The target is Cupin 2 conserved barrel domain-containing protein from Thermodesulfobacteriota.

Target sequence: MSEIKSVGTMQLIDNYDALKYYPTGVEGDLAPMLHGEHLSSHAMIIPPGFYPPHSHPMELLIICVKGSCDIFQGDGSVRGVMNPGSVALVPPNAEIGQEIHGPEPCQILVMVAPTVRTREEFVAMLDKASV

Starting antibody Fv, numbered sequentially along each chain: VH: QVQLKESGPGLVQPSQTLSLTCTVSGFSLTSANINWVRQATGRGLEWMGGVDYNGDTEYNSALKSRLTITRDTSKSQVFLKMHSLQSEDTATYYCARVIKYEIQGYSVIVAWGQGTTVTVSS VL: DIQMTQSPASLSASLGETVTIECRASEDISNKLAWYQQKPGKSPQLLIYNAKYLKTGVPSRFSGSGSGTQYSLKINSLQSEDVASYFCQHSIKLPWTFGGGTKLELK

Folding the sequences together gives this model.
């Protein structure tokens, strides 16, 4: 049964929480959402811990929807806090580190531009890792 | 909330097999890389090996012939088994959580357990 | 295997002094280097990652530097709580190896 519904030429997911989440081995579990011509998206559940900075060649828009997460660069002197409703823009190649103090995981939605792979390709990458 | 805790026998005799357990909480083993590091007086810290989030293992070649690392993800436990113990295996044994960024090519030990001391004496 | 040579093996210093610990790799490790602090009777804790970045909560009197094969850990204005053993470790390829450690004591 498809988790993605068609509404004419639009696509709809009823609830990102009901999607299948895959382990990543890095920042917790990830659920692919929608992948369009210019944008793609996924949800993440990130457990408590320290996640050293890393970067992506794509631009990311991050929305915190549950829990709390510190975001930082370098030695953590450049630091902000994401709470539910917080939105962060991460430019291409900018480093982002995260720290989740807990006890609850941080849940985020991530929008990625440009689209670099189809949803099916992304699921195949994640499913291979989970085997 | 991230915790790792080692447990084991404390005292063992030469030629016996060491069995250690690392119990984790605050995260799932299916999303984590767990490694074992030991610390002996006079030899410092030695990376022994680990199991990644997929269950794949890597071992230090110096120990590979007698070392096995396994896990039970449903119990949040990682196991170390090492055969043919000698006195130089006397050490404090740590399990540790590693964040591995494959594309950037770097890894960091971000959390260490309390350690469990193992003495090998005749 | 990459050999990590750490010096000095032990060090005595007075409160308020600046100390430097050196770590040399047998080949280029491209800043894939971490420093760990181990206070007496405790497990190691991450101090610095990627050669120069402090883990959150580490006092700013600690700093890391270096590139290629040569790296340093510096403690400005030594405090009593800095009494510990310090270890460098590379992560560029398996096996990961550690320096022999530096035991820091107060005079």
């Amino acid at each position: 049964m498809s988790e993605i519904k068609s509404v004419g030429t639009m696509q709809l997911i009823d609830n990102y929480d009901a999607l299948k989440y895959y382990p990543t081995g890095v920042e917790g579990d990830l659920a692919p959402m929608l992948h369009g011509e210019h944008l793609s998206s996924h949800a993440m559940i990130i457990p408590p811990g320290f996640y050293p900075p890393h970067s992506h060649p794509m631009e990311l828009l991050i929305i915190c929807v549950k829990g709390s997460c510190d975001i930082f660069q370098g030695d953590g002197s450049v630091r902000g806090v994401m709470n539910p409703g917080s939105v962060a823009l991460v430019p291409p190649n900018a480093e982002i580190g995260q720290e989740i103090h807990g006890p609850e995981p941080c849940q985020i939605l991530v929008m990625v531009a440009p689209t670099v792979r189809t949803r099916e390709e992304f699921v195949a990458m994640l499913d291979k890792a989970s085997v | 909330q991230v915790q790792l805790k080692e447990s084991g026998p404390g005292l063992v005799q030469p030629s016996q097999t060491l069995s250690l357990t690392c119990t984790v909480s605050g995260f799932s083993l299916t999303s984590a890389n767990i490694n074992w590091v030991r610390q002996a007086t006079g030899r410092g810290l030695e990376w022994m090996g680990g199991v990644d989030y997929n269950g794949d293992t890597e071992y230090n070649s110096a120990l590979k012939s007698r070392l096995t690392i396994t896990r039970d993800t449903s119990k949040s436990q990682v196991f170390l088994k090492m055969h043919s113990l000698q006195s130089e295996d006397t050490a404090t044994y740590y399990c540790a959580r590693v964040i591995k960024y494959e594309i950037q090519g770097y890894s960091v030990i971000v959390a260490w357990g309390q350690g469990t001391t193992v003495t090998v004496s005749s | 295997d990459i050999q990590m040579t750490q010096s000095p093996a032990s060090l005595s210093a007075s409160l308020g002094e600046t100390v430097t610990i050196e770590c040399r790799a047998s080949e280029d490790i491209s800043n894939k280097l971490a420093w760990y602090q181990q206070k007496p009777g405790k497990s190691p804790q991450l101090l610095i990652y990627n050669a120069k970045y402090l883990k959150t909560g580490v006092p700013s009197r600690f700093s890391g530097s270096g590139s290629g094969t040569q790296y340093s850990l510096k403690i400005n204005s030594l405090q009593s709580e800095d009494v510990a053993s310090y270890f460098c470790q590379h992560s560029i390829k398996l096996p990961w190896t550690f320096g022999g450690g530096t035991k820091l004591e107060l005079k």

All structures and effects described here come from computation, not experiment.

The first mutant changes heavy asparagine 33 to threonine, heavy tyrosine 53 to leucine and light lysine 55 to methionine. Its predicted grip on the target is thereby greatly loosened. In the starting design, heavy Asn33 hydrogen-bonds to the backbone of target Gly25, heavy Tyr53 rests against target Thr24, Gly25 and Ala129, and light Lys55 lies against target Phe50. The mutant cannot be placed reliably, and no single edit can be blamed. The starting design remains the incumbent.

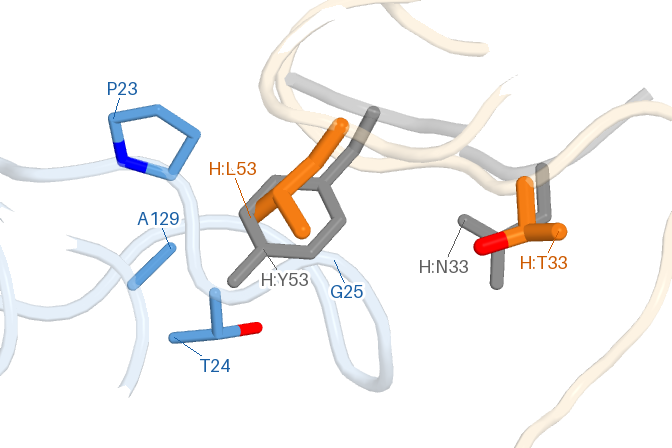
Heavy tyrosine 53 to leucine and asparagine 33 to threonine near target Thr24 and Gly25, with old side chains gray, new ones orange and target residues blue. The close-ups each come from a single predicted structure, whose polar contacts are dashed; some don't hold up in repeat predictions, and the text doesn't count them.

Once heavy serine 31 goes to asparagine, heavy tyrosine 106 to lysine and light tyrosine 53 to serine, the binder is predicted to bind more tightly. Heavy Asn31 keeps serine's contacts with target Gly28 and Asp29, meets Pro23, and hydrogen-bonds to the backbone of Thr24 and Gly25. Heavy Lys106 trades packing against target Pro52 for a salt bridge with Glu95, keeping the bond to the Pro53 backbone. Light Ser53 only grazes target Gly74 and Asp75, which tyrosine covered. The new polar contacts plausibly outweigh the losses, including heavy Arg97's hydrogen bonds. This mutant becomes the incumbent.

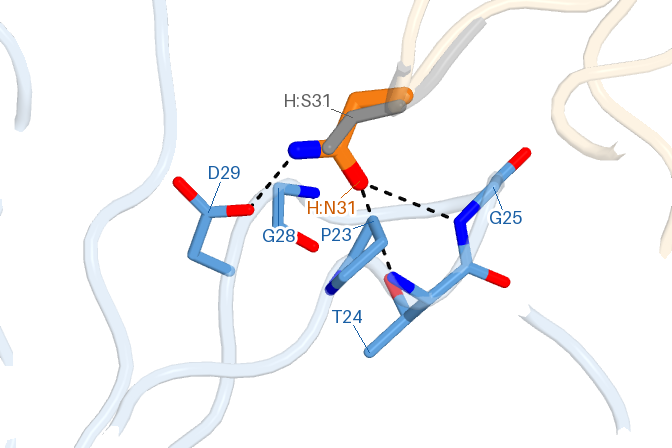
Heavy serine 31 to asparagine beside target Thr24, Gly25 and Asp29.

Changing light tyrosine 49 to isoleucine is expected to leave the binder far less able to bind. Both side chains at this framework position contact target Phe50, Pro52 and Pro53, but isoleucine cannot hydrogen-bond to the Gly74 backbone. Tyrosine's hydroxyl, its flat ring or both appear to matter.

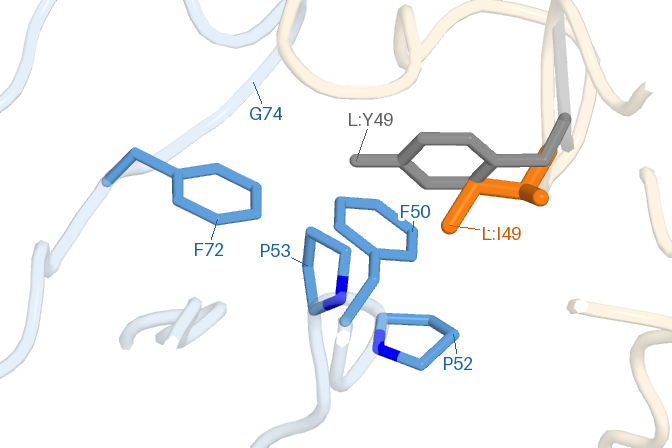
Light tyrosine 49 to isoleucine among target Phe50, Pro52, Pro53 and Gly74.

The next edit, heavy tyrosine 101 to glutamate, sharply loosens the modelled grip. This CDR-H3 tyrosine nestles against target Val26, Pro52 and His54 and hydrogen-bonds to the Pro52 backbone. No dependable pose emerges for glutamate, whose charged group is probably a poor substitute for a broad ring.

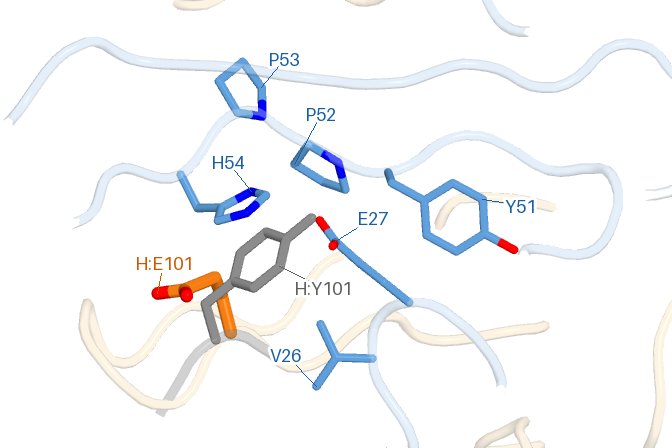
Heavy tyrosine 101 to glutamate near target Val26, Pro52 and His54.

With heavy tyrosine 53 changed to phenylalanine, the binder is computed to bind about as before. The ring still meets target Thr24 and Gly25 and also reaches Ala129, so the hydroxyl seems dispensable. The incumbent stays.

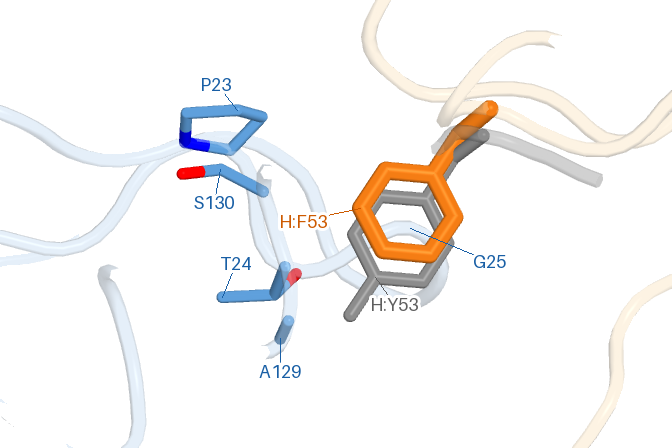
Heavy tyrosine 53 to phenylalanine beside target Thr24, Gly25 and Ala129.

A mutant combining heavy asparagine 31 to arginine, heavy isoleucine 99 to glutamate, heavy tyrosine 101 to isoleucine and light leucine 54 to glycine is predicted to be far less able to bind. Its placement is uncertain. Light Leu54 made little contact, but the heavy edits remove Asn31's hydrogen-bonding amide and Tyr101's ring, and put a charge where Ile99 met target Tyr51 and Pro52. Any of these could contribute.

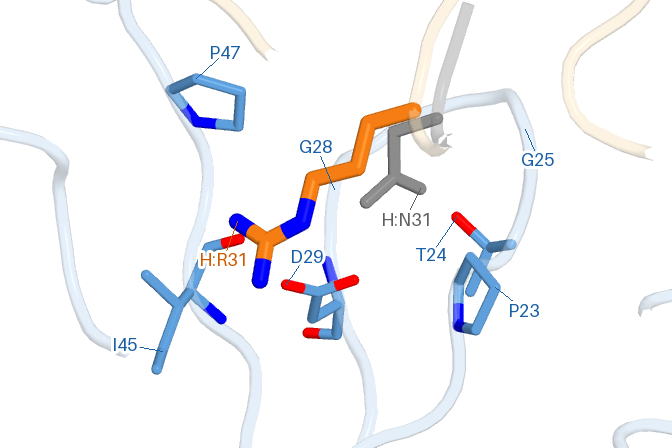
Heavy asparagine 31 to arginine, laid onto the earlier design's pose, near target Pro23, Gly28 and Asp29.

The binder is next altered by heavy tyrosine 53 to arginine, heavy asparagine 54 to glutamate and heavy tyrosine 101 to phenylalanine. Its predicted grip is much weakened. The edits remove the ring beside target Thr24 and Gly25 and the hydroxyl that bonds to the target's Pro52 backbone, while heavy Asn54 had no lasting contact to lose. Without a trustworthy pose, the cause stays unresolved.

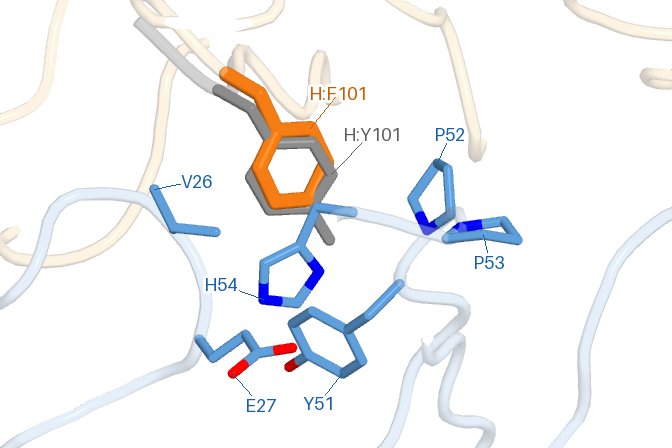
Heavy tyrosine 101 to phenylalanine near target Val26, Pro52 and His54.

When the only edit is heavy asparagine 54 to aspartate, predicted binding is essentially unchanged. Aspartate merely brushes target Ala129 and Val131, suggesting that this position lies at the fringe of the interface. The edit is not kept.

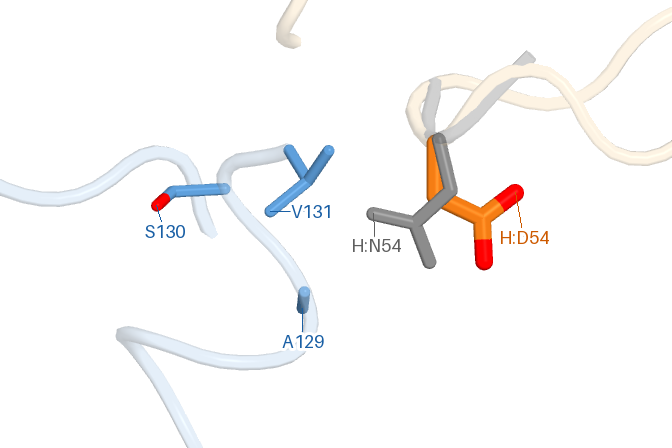
Heavy asparagine 54 to aspartate near target Ala129, Ser130 and Val131.

Together, heavy tyrosine 53 to tryptophan, heavy asparagine 54 to proline, heavy tyrosine 101 to phenylalanine and light leucine 54 to phenylalanine are expected to leave the binder less able to bind. Heavy Trp53 extends to target Pro23 and Ala129, heavy Pro54 makes scant contact, and light Phe54 gains packing and a backbone hydrogen bond with target Asp75. However, heavy Phe101 keeps its packing without the bond to target Pro52, and light Thr56 loses touch with target Phe50 and Phe72. These losses may outweigh the gains.

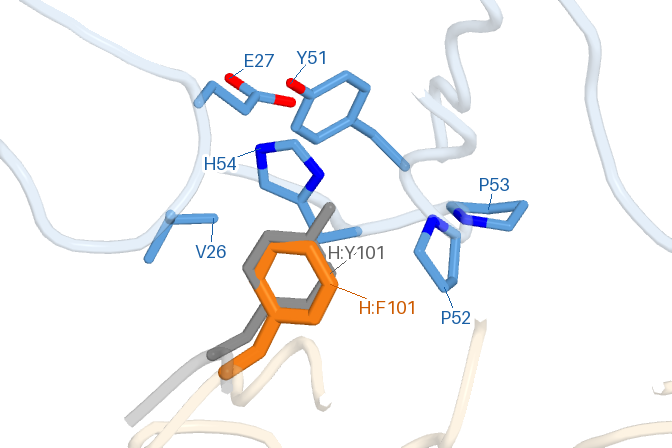
Heavy tyrosine 101 to phenylalanine with target Val26, Tyr51, Pro52 and His54.

Editing light tyrosine 49 to aspartate greatly loosens the computed grip. No reliable pose results, but a short carboxylate probably can neither cover target Phe50, Pro52 and Pro53 nor reach the Gly74 backbone. Taken with the isoleucine mutant, this suggests that the site needs tyrosine's combination of ring and polar tip.

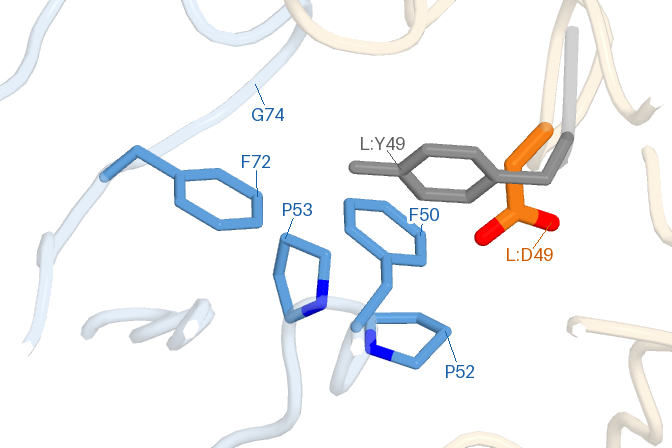
Light tyrosine 49 to aspartate, laid onto the earlier design's pose, near target Phe50, Pro52, Pro53 and Gly74.

Once heavy asparagine 31 goes to serine, heavy asparagine 54 to aspartate and light serine 53 to lysine, the binder is predicted to bind more loosely. Heavy Ser31 retains target Gly28 and Asp29 but gives up Pro23 and the backbone bonds to Thr24 and Gly25. Light Lys53 gains a salt bridge with target Glu95. Since heavy Asp54 was neutral alone, the return to serine is the likeliest cause, though it is not isolated.

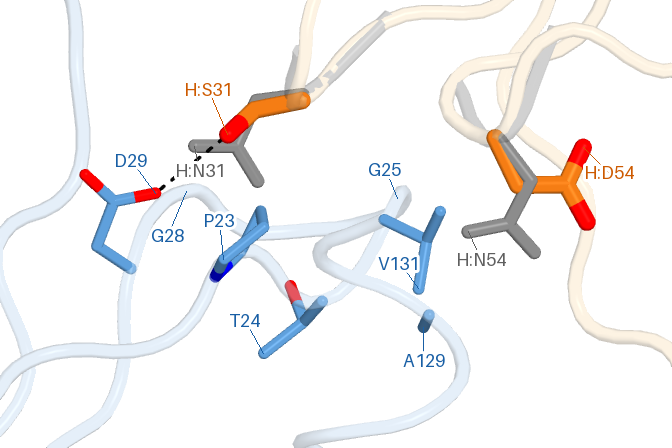
Heavy asparagine 31 to serine and asparagine 54 to aspartate with target Thr24, Gly25, Asp29 and Ala129.

A mutant carrying heavy threonine 30 to arginine, heavy tyrosine 53 to phenylalanine, heavy glutamate 102 to proline and heavy valine 108 to isoleucine is predicted to be better able to bind. Where threonine hardly reached target Pro23, heavy Arg30 lies against it, hydrogen-bonds to the target's Tyr21 backbone and forms a salt bridge with its Asp29. Heavy Ile108 meets target Pro52 as valine did, heavy 102 has no persistent contact before or after, and heavy Phe53 was neutral alone. Arginine is the most visible explanation, although proline might also stiffen CDR-H3. All four edits pass into the incumbent.

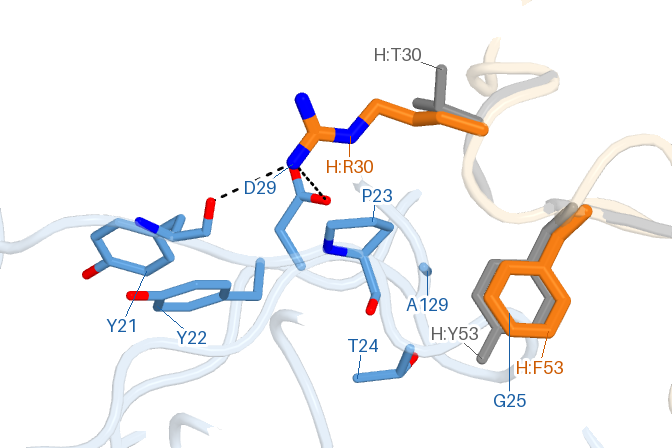
Heavy tyrosine 53 to phenylalanine and threonine 30 to arginine near target Tyr21, Pro23, Gly25 and Asp29.

The binder is then altered by light leucine 54 to arginine. Its modelled grip stays about as it was. Arginine keeps leucine's contact with target Asp75 and adds a salt bridge, whose benefit may be cancelled by the cost of stripping water from the charges. The incumbent retains leucine.

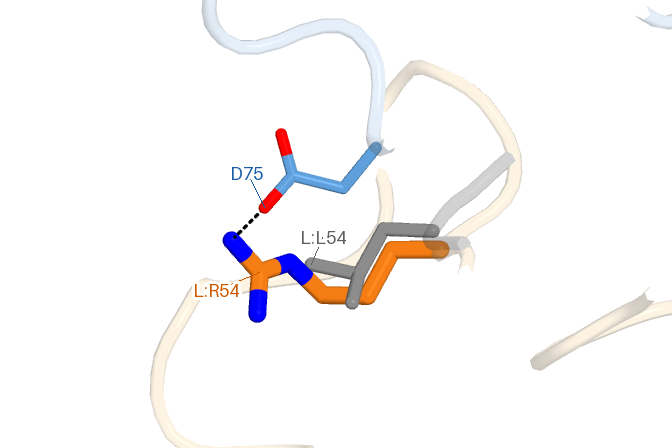
Light leucine 54 to arginine beside target Asp75.

With heavy phenylalanine 53 changed to asparagine, the binder is predicted to bind more tightly. Asparagine keeps only target Gly25, giving up Thr24 and Ala129. Meanwhile, heavy Asn31 gains packing against target Gly25 and a bond to the Gly28 backbone, and heavy Arg97 bonds to the backbone of target Val26, a residue that heavy Tyr101 stops touching. The smaller side chain may let this target loop settle against the neighboring binder residues. The edit is kept.

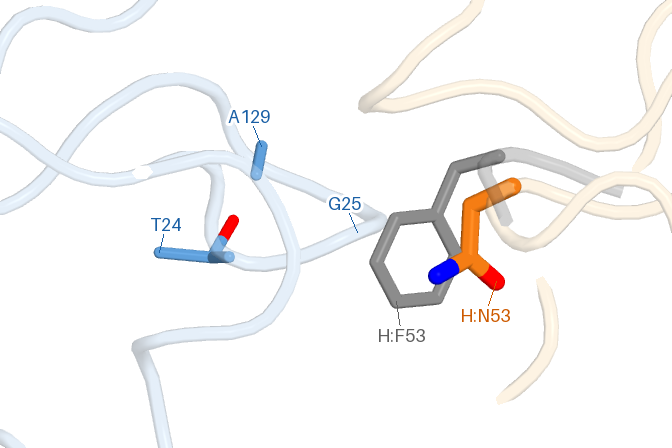
Heavy phenylalanine 53 to asparagine near target Thr24, Gly25 and Ala129.

This incumbent is the best design overall, with a confidently modelled interface and far better predicted binding than the start. It carries heavy Arg30, Asn31, Asn53, Pro102, Lys106 and Ile108, plus light Ser53.

Final sequence: VH: QVQLKESGPGLVQPSQTLSLTCTVSGFSLRNANINWVRQATGRGLEWMGGVDNNGDTEYNSALKSRLTITRDTSKSQVFLKMHSLQSEDTATYYCARVIKYPIQGKSIIVAWGQGTTVTVSS VL: DIQMTQSPASLSASLGETVTIECRASEDISNKLAWYQQKPGKSPQLLIYNAKSLKTGVPSRFSGSGSGTQYSLKINSLQSEDVASYFCQHSIKLPWTFGGGTKLELK

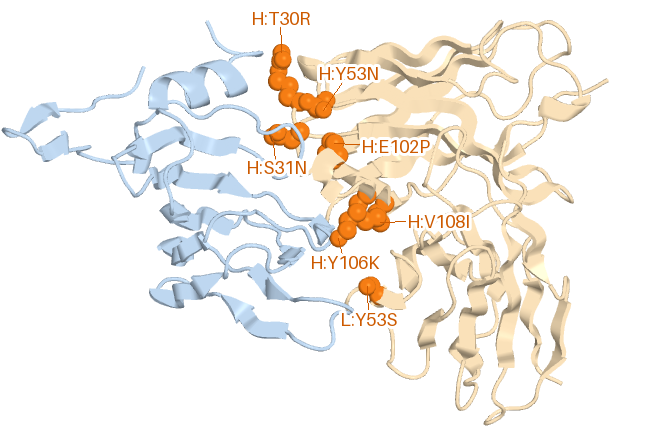
The final complex, with the target pale blue, the binder pale orange and side chains that differ from the start as orange spheres.

The predictions favor a binder that covers target Phe50 to His54 with nonpolar surface while hydrogen-bonding to nearby backbone. That means tyrosines at heavy 101 and light 49, supported by aliphatic side chains at heavy 99, 108 and 110 and light 46. Against target Pro23 to Asp29, they favor asparagine at heavy 31 for its backbone bonds, and asparagine over an aromatic ring at heavy 53. Lysine at heavy 106, facing target Glu95, and arginine at heavy 30 also look useful, though neither was tested alone and the arginine retains only its contact with target Pro23 in the final model. The predictions argue against replacing either key tyrosine, particularly with an acidic residue, and against assuming that a bigger side chain or an extra salt bridge will improve binding.